Designing a minibinder for a PadR family transcriptional regulator

The target is a PadR family transcriptional regulator from Actinomycetota, possibly one domain of it.

Target sequence: MGDGQVWPVEWVRAVLPLAVLRAIETGATYGYAIAARLEQSGLGTVKGGTLYPLLGRLQDAELLEAEWRAGEGGPGRKHYELTAAGRRMLRDHSERWERFTSLMQSHLLNTTKERDD

Starting binder sequence: HRPRTPEEERDRLPEIAWLEKQIKQFEMQRSMVVRKGGESPRGKRLIAKIDRFLAELRAELRAVRAQ

Structure prediction before any mutation:
């Protein structure tokens, strides 16, 4: 009963801060939109009980800032944007994630990364 | 009242359902914390955190419903 693909929770937890920052950078700026973008990217369902505390920690670390934006005639939504530090962290850690996963793929599958010269 | 963007129109009903689900899940979590030690200092901190999330989710639900 599910979408047919389930990742170990530890893997999702490890990448989720970067995945959230990227989702926000590309325009998913409020809770539902962020969760939907993460599901579309293949991480599976991310529950509010995981998402909202993470957003709070990223905001406390000054990687995000948040603002309530009112809708016409009513209460608004909490919108998030990356800070300059958040954009730097996203860039730097995404590059390191690429190197880390390539290294671990070689190690775990007993393969050597081939260079294209 | 301003017109909704195309994305806001497509997402309205699924977003309402999603918000209702998150609120229900936080309410269930809150109830469990109250029953299993809500009077302890840790239980009180957990309840306060959950109540902050609930307040924000309920405000967002009101906003989506009002559109």
């Amino acid at each position: 009963m599910g979408d047919g693909q389930v990742w170990p929770v530890e893997w999702v937890r490890a990448v989720l801060p970067l995945a959230v920052l990227r989702a926000i950078e590309t325009g998913a700026t409020y809770g539902y939109a962020i969760a939907a973008r993460l599901e579309q990217s293949g991480l599976g369902t991310v529950k509010g009980g995981t998402l909202y505390p993470l957003l709070g920690r990223l905001q406390d670390a000054e990687l995000l800032e948040a603002e309530w934006r009112a809708g016409e005639g009513g209460p608004g939504r909490k919108h998030y944007e990356l800070t300059a530090a958040g954009r730097r962290m996203l860039r730097d850690h995404s590059e390191r994630w690429e190197r880390f996963t390539s290294l671990m793929q070689s190690h775990l599958l007993n393969t050597t990364k081939e260079r294209d010269d | 009242h301003r017109p909704r963007t195309p994305e806001e129109e497509r997402d309205r009903l699924p977003e309402i359902a999603w918000l209702e689900k998150q609120i229900k899940q936080f309410e269930m979590q809150r109830s469990m914390v109250v029953r299993k030690g809500g009077e302890s200092p840790r239980g009180k901190r957990l309840i306060a955190k959950i109540d902050r999330f609930l307040a924000e989710l309920r405000a967002e639900l009101r906003a989506v419903r009002a559109q």

The structures described here are computed, so every outcome and every statement about binding is a prediction rather than a measurement.

1. Q: In the binder's first helix, Glu15 rests against the target's Tyr32 and forms a salt bridge with its Arg77. In the second helix, Glu60 packs on the target's Trp68 and Arg77 and hydrogen-bonds to the Lys78 backbone. What happens with p.Glu15Asp and p.Glu60Asp together? A: The variant comes out far behind the starting design in the prediction, and no reliable bound arrangement emerges. Aspartate keeps the charge but is one methylene shorter, so reach may matter at one or both positions. The starting sequence remains the working design.

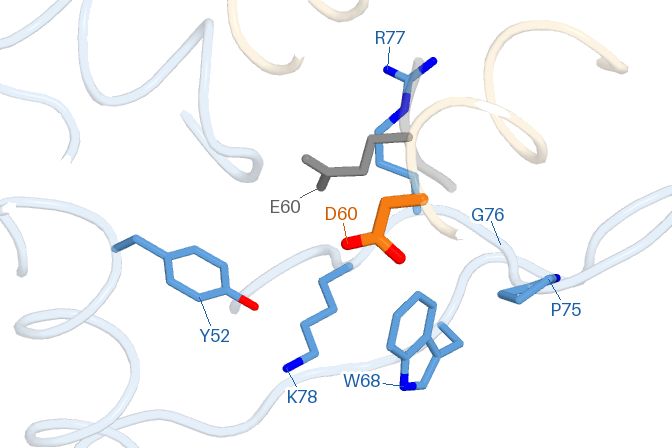
The substitution p.Glu60Asp near Trp68, Arg77 and Lys78, with the old side chain in gray, the new one in orange and target residues in blue. The close-ups each come from a single predicted structure, whose polar contacts are dashed; a bond that most other predictions lack is treated as absent in the text.

2. Q: The binder's Pro14, in the first helix, only grazes the target's Tyr32. What does p.Pro14Gly do? A: The prediction puts it about level with the working design. Glycine is just as marginal a neighbor to Tyr32, which suggests that the proline ring adds little to the interface. Pro14 stays.

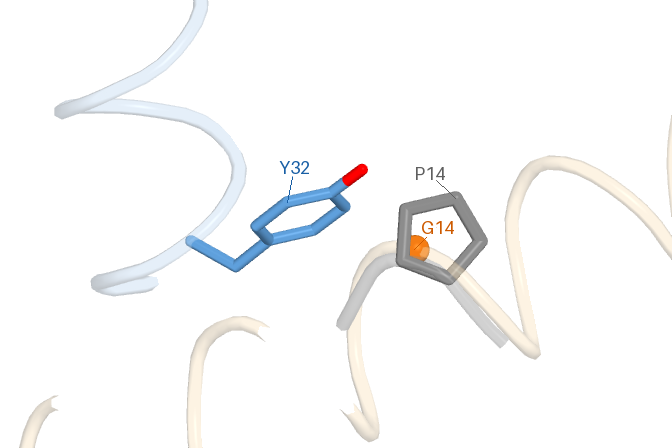
The substitution p.Pro14Gly beside the target's Tyr32.

3. Q: His1, in the binder's opening loop, makes a backbone hydrogen bond to the target's Glu72, while Glu60 bonds to the target's Lys78 backbone and packs on Trp68 and Arg77. How do p.His1Tyr and p.Glu60Met fare? A: This pair comes out behind in the prediction and is dropped. Tyr1 hardly reaches Glu72. Met60 packs on the target's Tyr52, Trp68 and Arg77, but has no carboxylate to accept the backbone hydrogen bond. The binder's Pro14 and Trp18 also gain packing, on the target's Tyr32 and Leu51 respectively. The extra packing apparently fails to make up for the lost hydrogen bonds, though either substitution could be responsible.

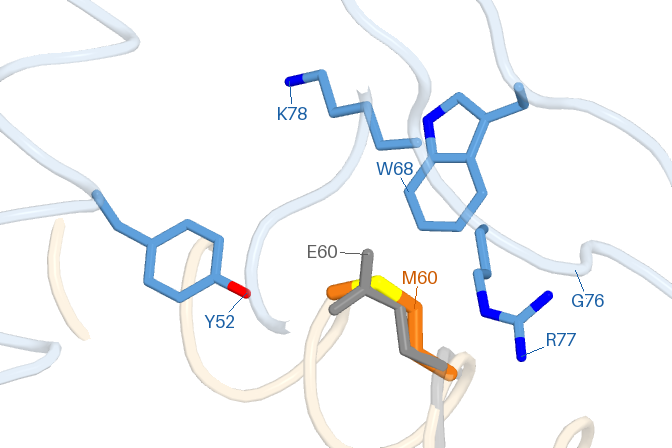
The substitution p.Glu60Met among the target's Tyr52, Trp68, Arg77 and Lys78.

4. Q: In the binder's second helix, Glu56 lies against the target's Trp68 and forms a salt bridge with its Lys78. What is the effect of p.Glu56Asp? A: It comes out ahead in the prediction and joins the working design. Asp56 keeps both the packing and the salt bridge, so the contacts alone do not explain the gain. Perhaps a shorter side chain gives up less freedom of movement when it pairs with the lysine.

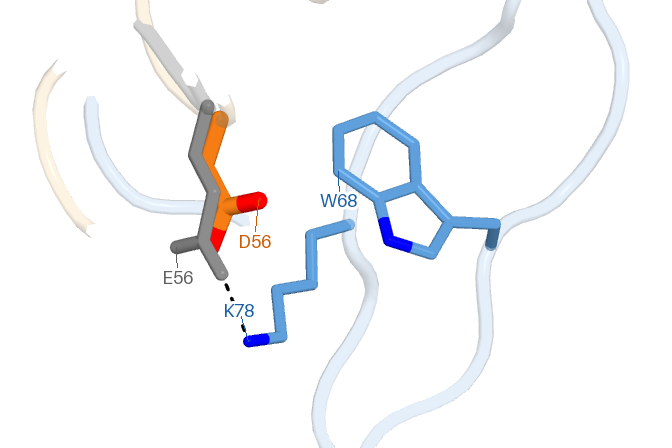
The substitution p.Glu56Asp with the target's Trp68 and Lys78.

5. Q: Asp11, in the binder's first helix, packed on the target's Tyr32 at the start but has no lasting target contact in the working design. What follows from p.Asp11Glu? A: The variant and the working design come out roughly even in the prediction. Despite its extra length, glutamate finds no stable partner in this model either, and Asp11 is kept.

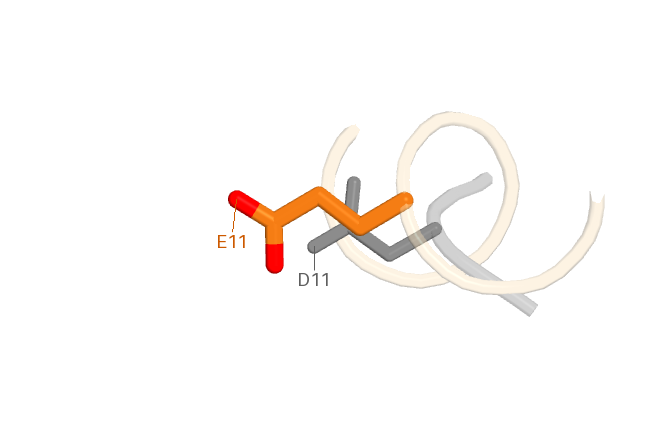
The substitution p.Asp11Glu, with no target residue near enough to be drawn.

6. Q: Along the binder's second helix, Ala59 packs on the target's Trp68 and Ala63 on its Gly76. Where do p.Ala59Met and p.Ala63Gly lead? A: In the prediction the pair comes out ahead, and both substitutions are carried forward. Met59 still meets Trp68 and extends to the target's Pro75, while Gly63 leaves Gly76 and just brushes Pro75. A flexible, nonpolar methionine plausibly covers these rings better than alanine, and glycine may make room beside the target's loop. Neither is tested alone, so the gain belongs to the pair.

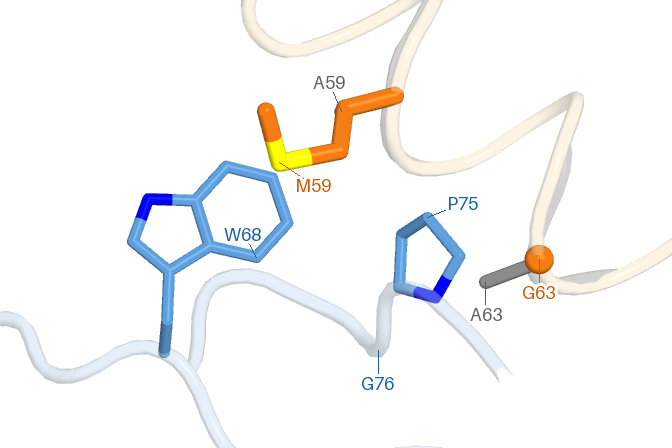
The substitutions p.Ala59Met and p.Ala63Gly near the target's Trp68, Pro75 and Gly76.

7. Q: The binder's Asp11 now sits at the fringe of the target's Tyr32. How does p.Asp11Gln compare? A: The predicted standing hardly moves, and the substitution is not adopted. Gln11 also makes only glancing contact with Tyr32, so the negative charge seems to contribute little in this setting.

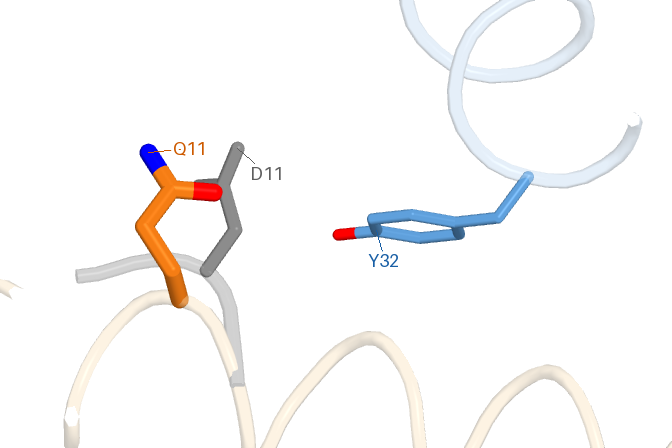
The substitution p.Asp11Gln beside the target's Tyr32.

8. Q: The binder's Asp11 and Pro14 each only skim the target's Tyr32. What comes of combining p.Asp11Glu with p.Pro14Lys? A: The combination comes out ahead in the prediction and becomes the working design. Glu11 now packs on Tyr32 and hydrogen-bonds to it, while Lys14 stays peripheral. Because p.Asp11Glu alone made no clear difference in an earlier background, length is probably not the whole story. Replacing proline may regularize the helix, or lysine may steady the glutamate one turn away, but neither idea is tested separately.

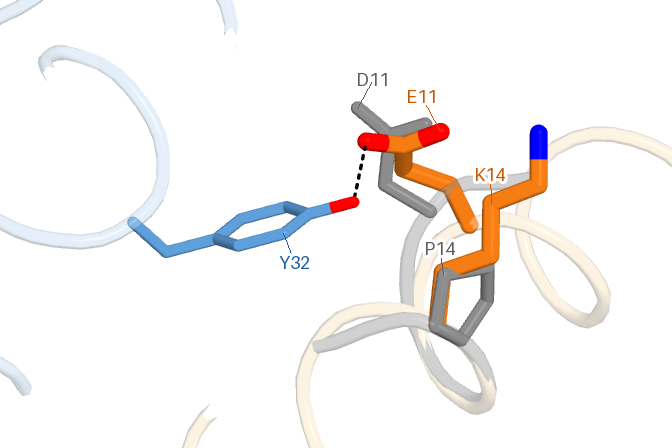
The substitutions p.Asp11Glu and p.Pro14Lys beside the target's Tyr32.

9. Q: In the binder's second helix, Leu46 has no persistent target contact, and Phe53 packs on the target's Tyr52 and Pro53. What do p.Leu46Lys and p.Phe53Ile change? A: The variant comes out neither ahead nor behind in the prediction, so the working design stands. Lys46 remains off the interface, and Ile53 meets the same partners as phenylalanine. An aromatic ring appears unnecessary for covering this patch.

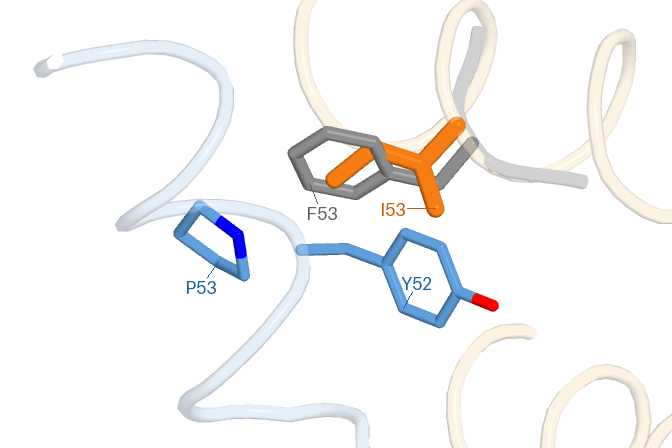
The substitution p.Phe53Ile against the target's Tyr52 and Pro53.

10. Q: The binder's Glu15 packs on the target's Tyr32 and pairs with Arg77, and its Glu60 contacts Trp68, Arg77 and the Lys78 backbone. What is the result of p.Glu15Ser with p.Glu60Met? A: The pair falls far behind in the prediction, leaves the binder's placement uncertain and is discarded. Serine is short and uncharged, and methionine cannot replace a carboxylate's hydrogen bonding. Met60 accompanied a smaller setback in variant 3, which hints that losing Glu15 adds to the damage, although the other residues differ too.

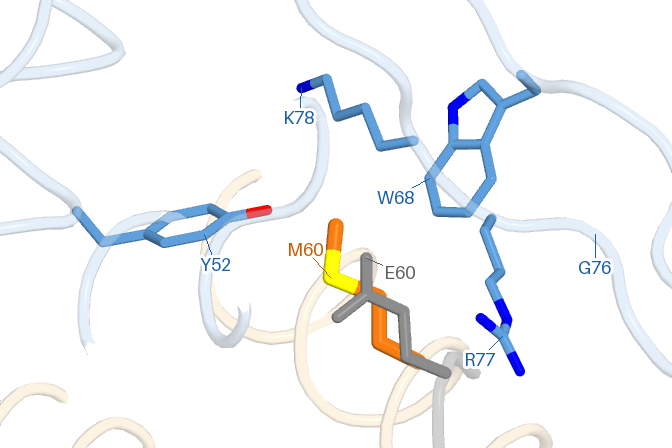
The substitution p.Glu60Met near the target's Trp68, Gly76, Arg77 and Lys78.

11. Q: The binder's His1 by now makes only faint contact with the target's Glu72, and Leu57, in the second helix, packs on the target's Tyr52. How do p.His1Gly and p.Leu57Ile turn out? A: They come out about level in the prediction and are not retained. Gly1 has no regular contact with the target, while Ile57 still packs on Tyr52. The first residue seems dispensable at this stage, and either branched hydrocarbon appears to suit the tyrosine.

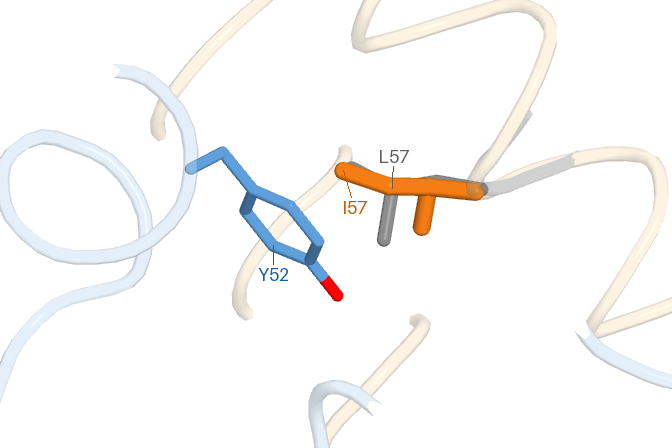
The substitution p.Leu57Ile against the target's Tyr52.

12. Q: The binder's Asp56 packs on the target's Trp68 and pairs with Lys78, while Gly63 lightly touches the target's Pro75. What happens with p.Asp56Tyr and p.Gly63Leu? A: The prediction places this variant far behind, and it is set aside. Tyr56 packs on the target's Tyr52, Trp68 and Lys78 and hydrogen-bonds to the Lys78 backbone, but the salt bridge is gone. Leu63 lies against the target's Arg77. The binder's Glu60 gains a salt bridge with Arg77 yet loses Trp68 and its own bond to the Lys78 backbone, and the binder's Phe26 loses Tyr52. The added bulk probably displaces contacts that are worth more than the new ones.

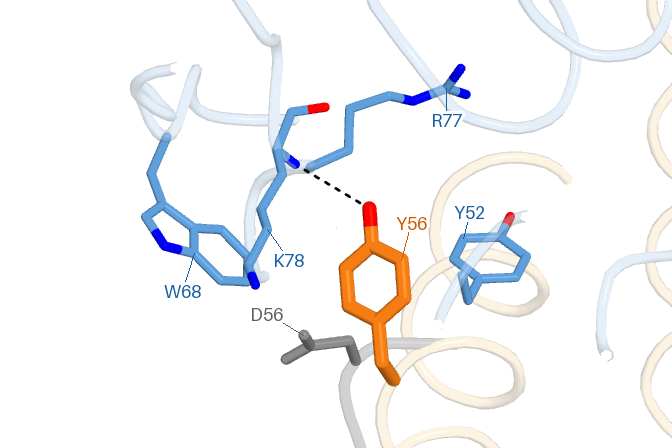
The substitution p.Asp56Tyr among the target's Tyr52, Trp68, Arg77 and Lys78.

13. Q: The binder's Phe53 covers the target's Tyr52 and Pro53. What does the polar substitution p.Phe53Gln do? A: It comes out much the same as the working design in the prediction, and Phe53 stays. Gln53 keeps the contact with Tyr52 but lets go of Pro53. Together with the isoleucine result, this suggests a tolerant position where the proline contact counts for little.

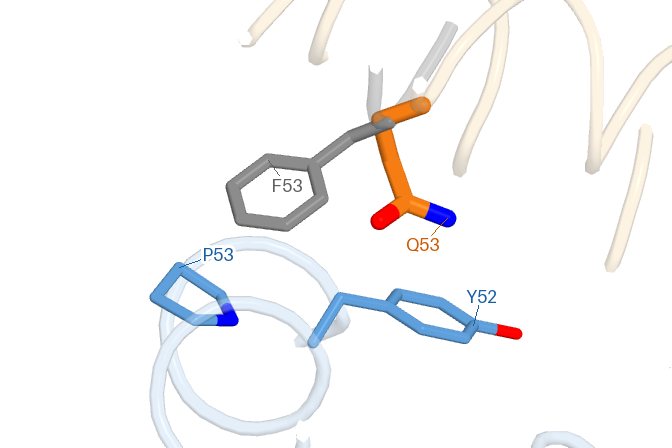
The substitution p.Phe53Gln beside the target's Tyr52 and Pro53.

14. Q: The binder's Glu60 packs on the target's Trp68 and Arg77 and bonds to the Lys78 backbone, while Ala66, near the end of the second helix, grazes the target's Gly73. How do p.Glu60Lys and p.Ala66Arg fare? A: They come out far behind in the prediction, with no trustworthy model of the complex, and neither is kept. Lysine cannot accept a backbone hydrogen bond and would bring positive charge toward Arg77 and Lys78. That is a likely cause, though Arg66 may contribute.

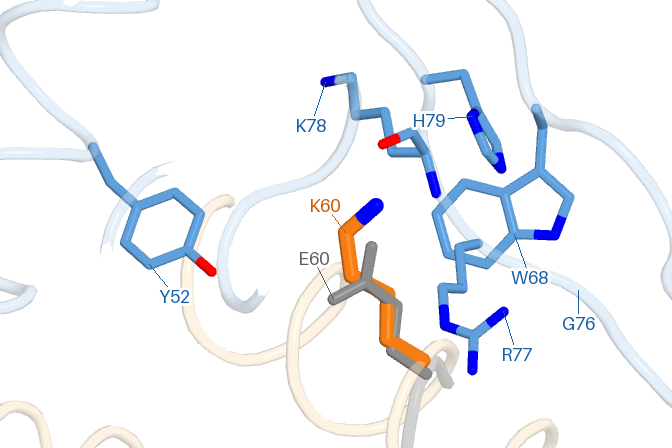
The substitution p.Glu60Lys laid onto the working design's pose, near the target's Trp68, Arg77 and Lys78.

15. Q: The binder's Glu15 contacts the target's Tyr32 and Arg77, and its Glu60 contacts Trp68, Arg77 and Lys78. What follows from p.Glu15Pro with p.Glu60Lys? A: Far behind is where this variant lands in the prediction, without a dependable binding position, so the working design is unchanged. Proline removes the acid and may distort the first helix, while lysine again reverses the charge at position 60. Their separate effects cannot be told apart.

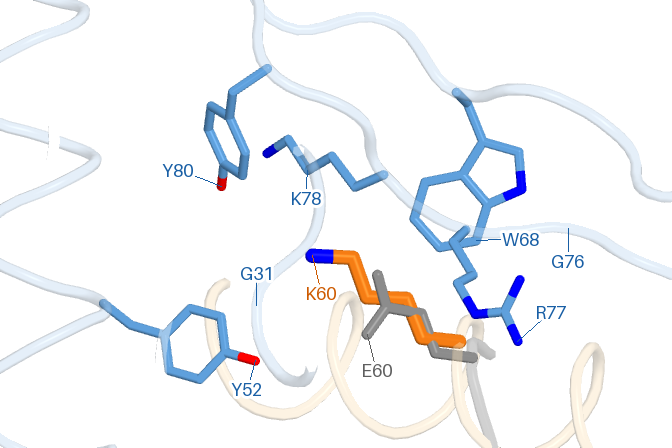
The substitution p.Glu60Lys laid onto the working design's pose, among the target's Tyr52, Trp68, Arg77 and Lys78.

16. Q: The binder's Glu15 lies on the target's Tyr32 and forms a salt bridge with its Arg77. What does p.Glu15Arg do by itself? A: It comes out far behind in the prediction and is not carried forward. Arg15 packs on the target's Tyr30, Tyr32 and Arg77, but puts a positive charge next to Arg77 in place of the salt bridge. The binder's Glu60 also loses its bond to the Lys78 backbone. This single substitution shows that position 15 matters in its own right, probably because repulsion outweighs the added packing.

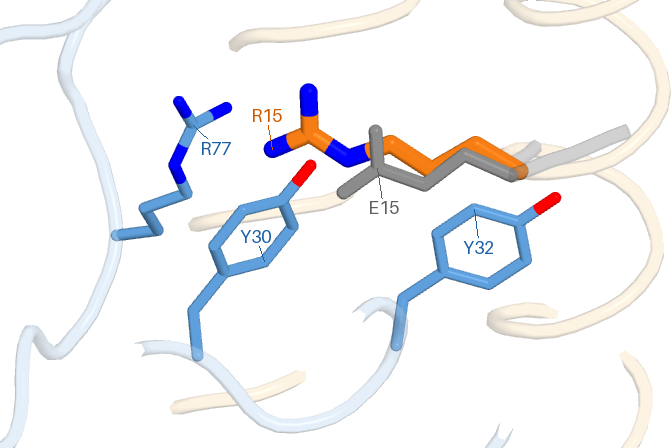
The substitution p.Glu15Arg with the target's Tyr30, Tyr32 and Arg77.

17. Q: The binder's Glu15 meets the target's Tyr32 and Arg77, and its Phe53 meets the target's Tyr52 and Pro53. What comes of p.Glu15Met with p.Phe53Lys? A: The prediction leaves this pair far behind, with no convincing bound structure, and it is dropped. Methionine has roughly glutamate's length but cannot form the salt bridge. Since position 53 tolerated other substitutions, losing Glu15 is the likelier cause, but lysine at 53 is not tested alone.

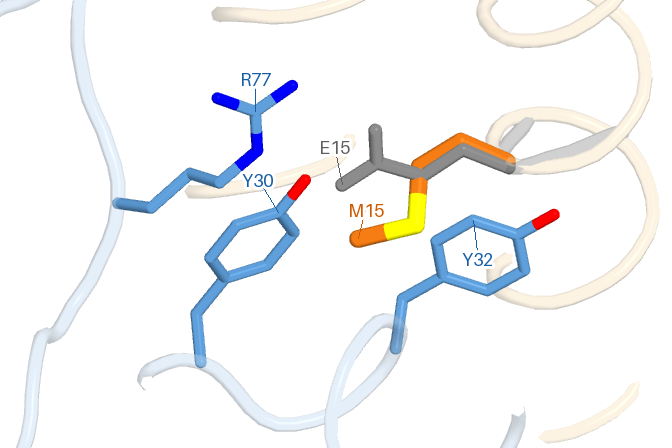
The substitution p.Glu15Met laid onto the working design's pose, near the target's Tyr30, Tyr32 and Arg77.

The best design overall is variant 8, which carries p.Asp11Glu, p.Pro14Lys, p.Glu56Asp, p.Ala59Met and p.Ala63Gly. It comes out far ahead of the starting design in the prediction, and its interface is modelled with confidence.

Final binder sequence: HRPRTPEEERERLKEIAWLEKQIKQFEMQRSMVVRKGGESPRGKRLIAKIDRFLADLRMELRGVRAQ

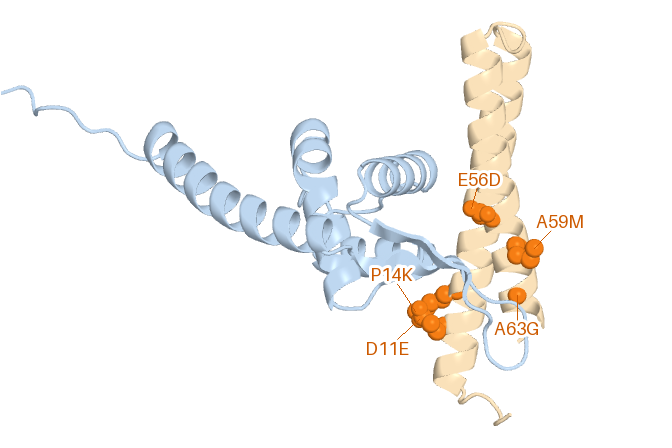
The whole final complex, with the target in pale blue, the binder in pale orange and the side chains that differ from the start as orange spheres.

The predictions favor a binder that offers acidic side chains to the target's Arg77 and Lys78. That means glutamate at 15 for the Arg77 salt bridge, aspartate at 56 for the Lys78 salt bridge, and glutamate at 60 for the Lys78 backbone. Every variant that replaces Glu15 or Glu60 comes out behind, although only position 15 is changed alone.

Around these acids, the modelled binder covers the target's aromatic residues. Its Trp18 packs on Gly31, Tyr32, Ala35 and Tyr52, its Phe26 lies over Gly48, Gly49 and Tyr52, and its Gln22 hydrogen-bonds to the Gly48 backbone, though none of these binder residues is varied. Met59 on the target's Trp68 is favored together with Gly63, and Glu11 on the target's Tyr32 together with Lys14. Against the target's Tyr52, position 57 accepts leucine or isoleucine, and position 53 accepts phenylalanine, isoleucine or glutamine.

The predictions argue against positive charge facing Arg77 and Lys78, against shortening both Glu15 and Glu60, against bulky residues at 56 and 63 together, and against trading salt bridges or backbone hydrogen bonds for extra packing.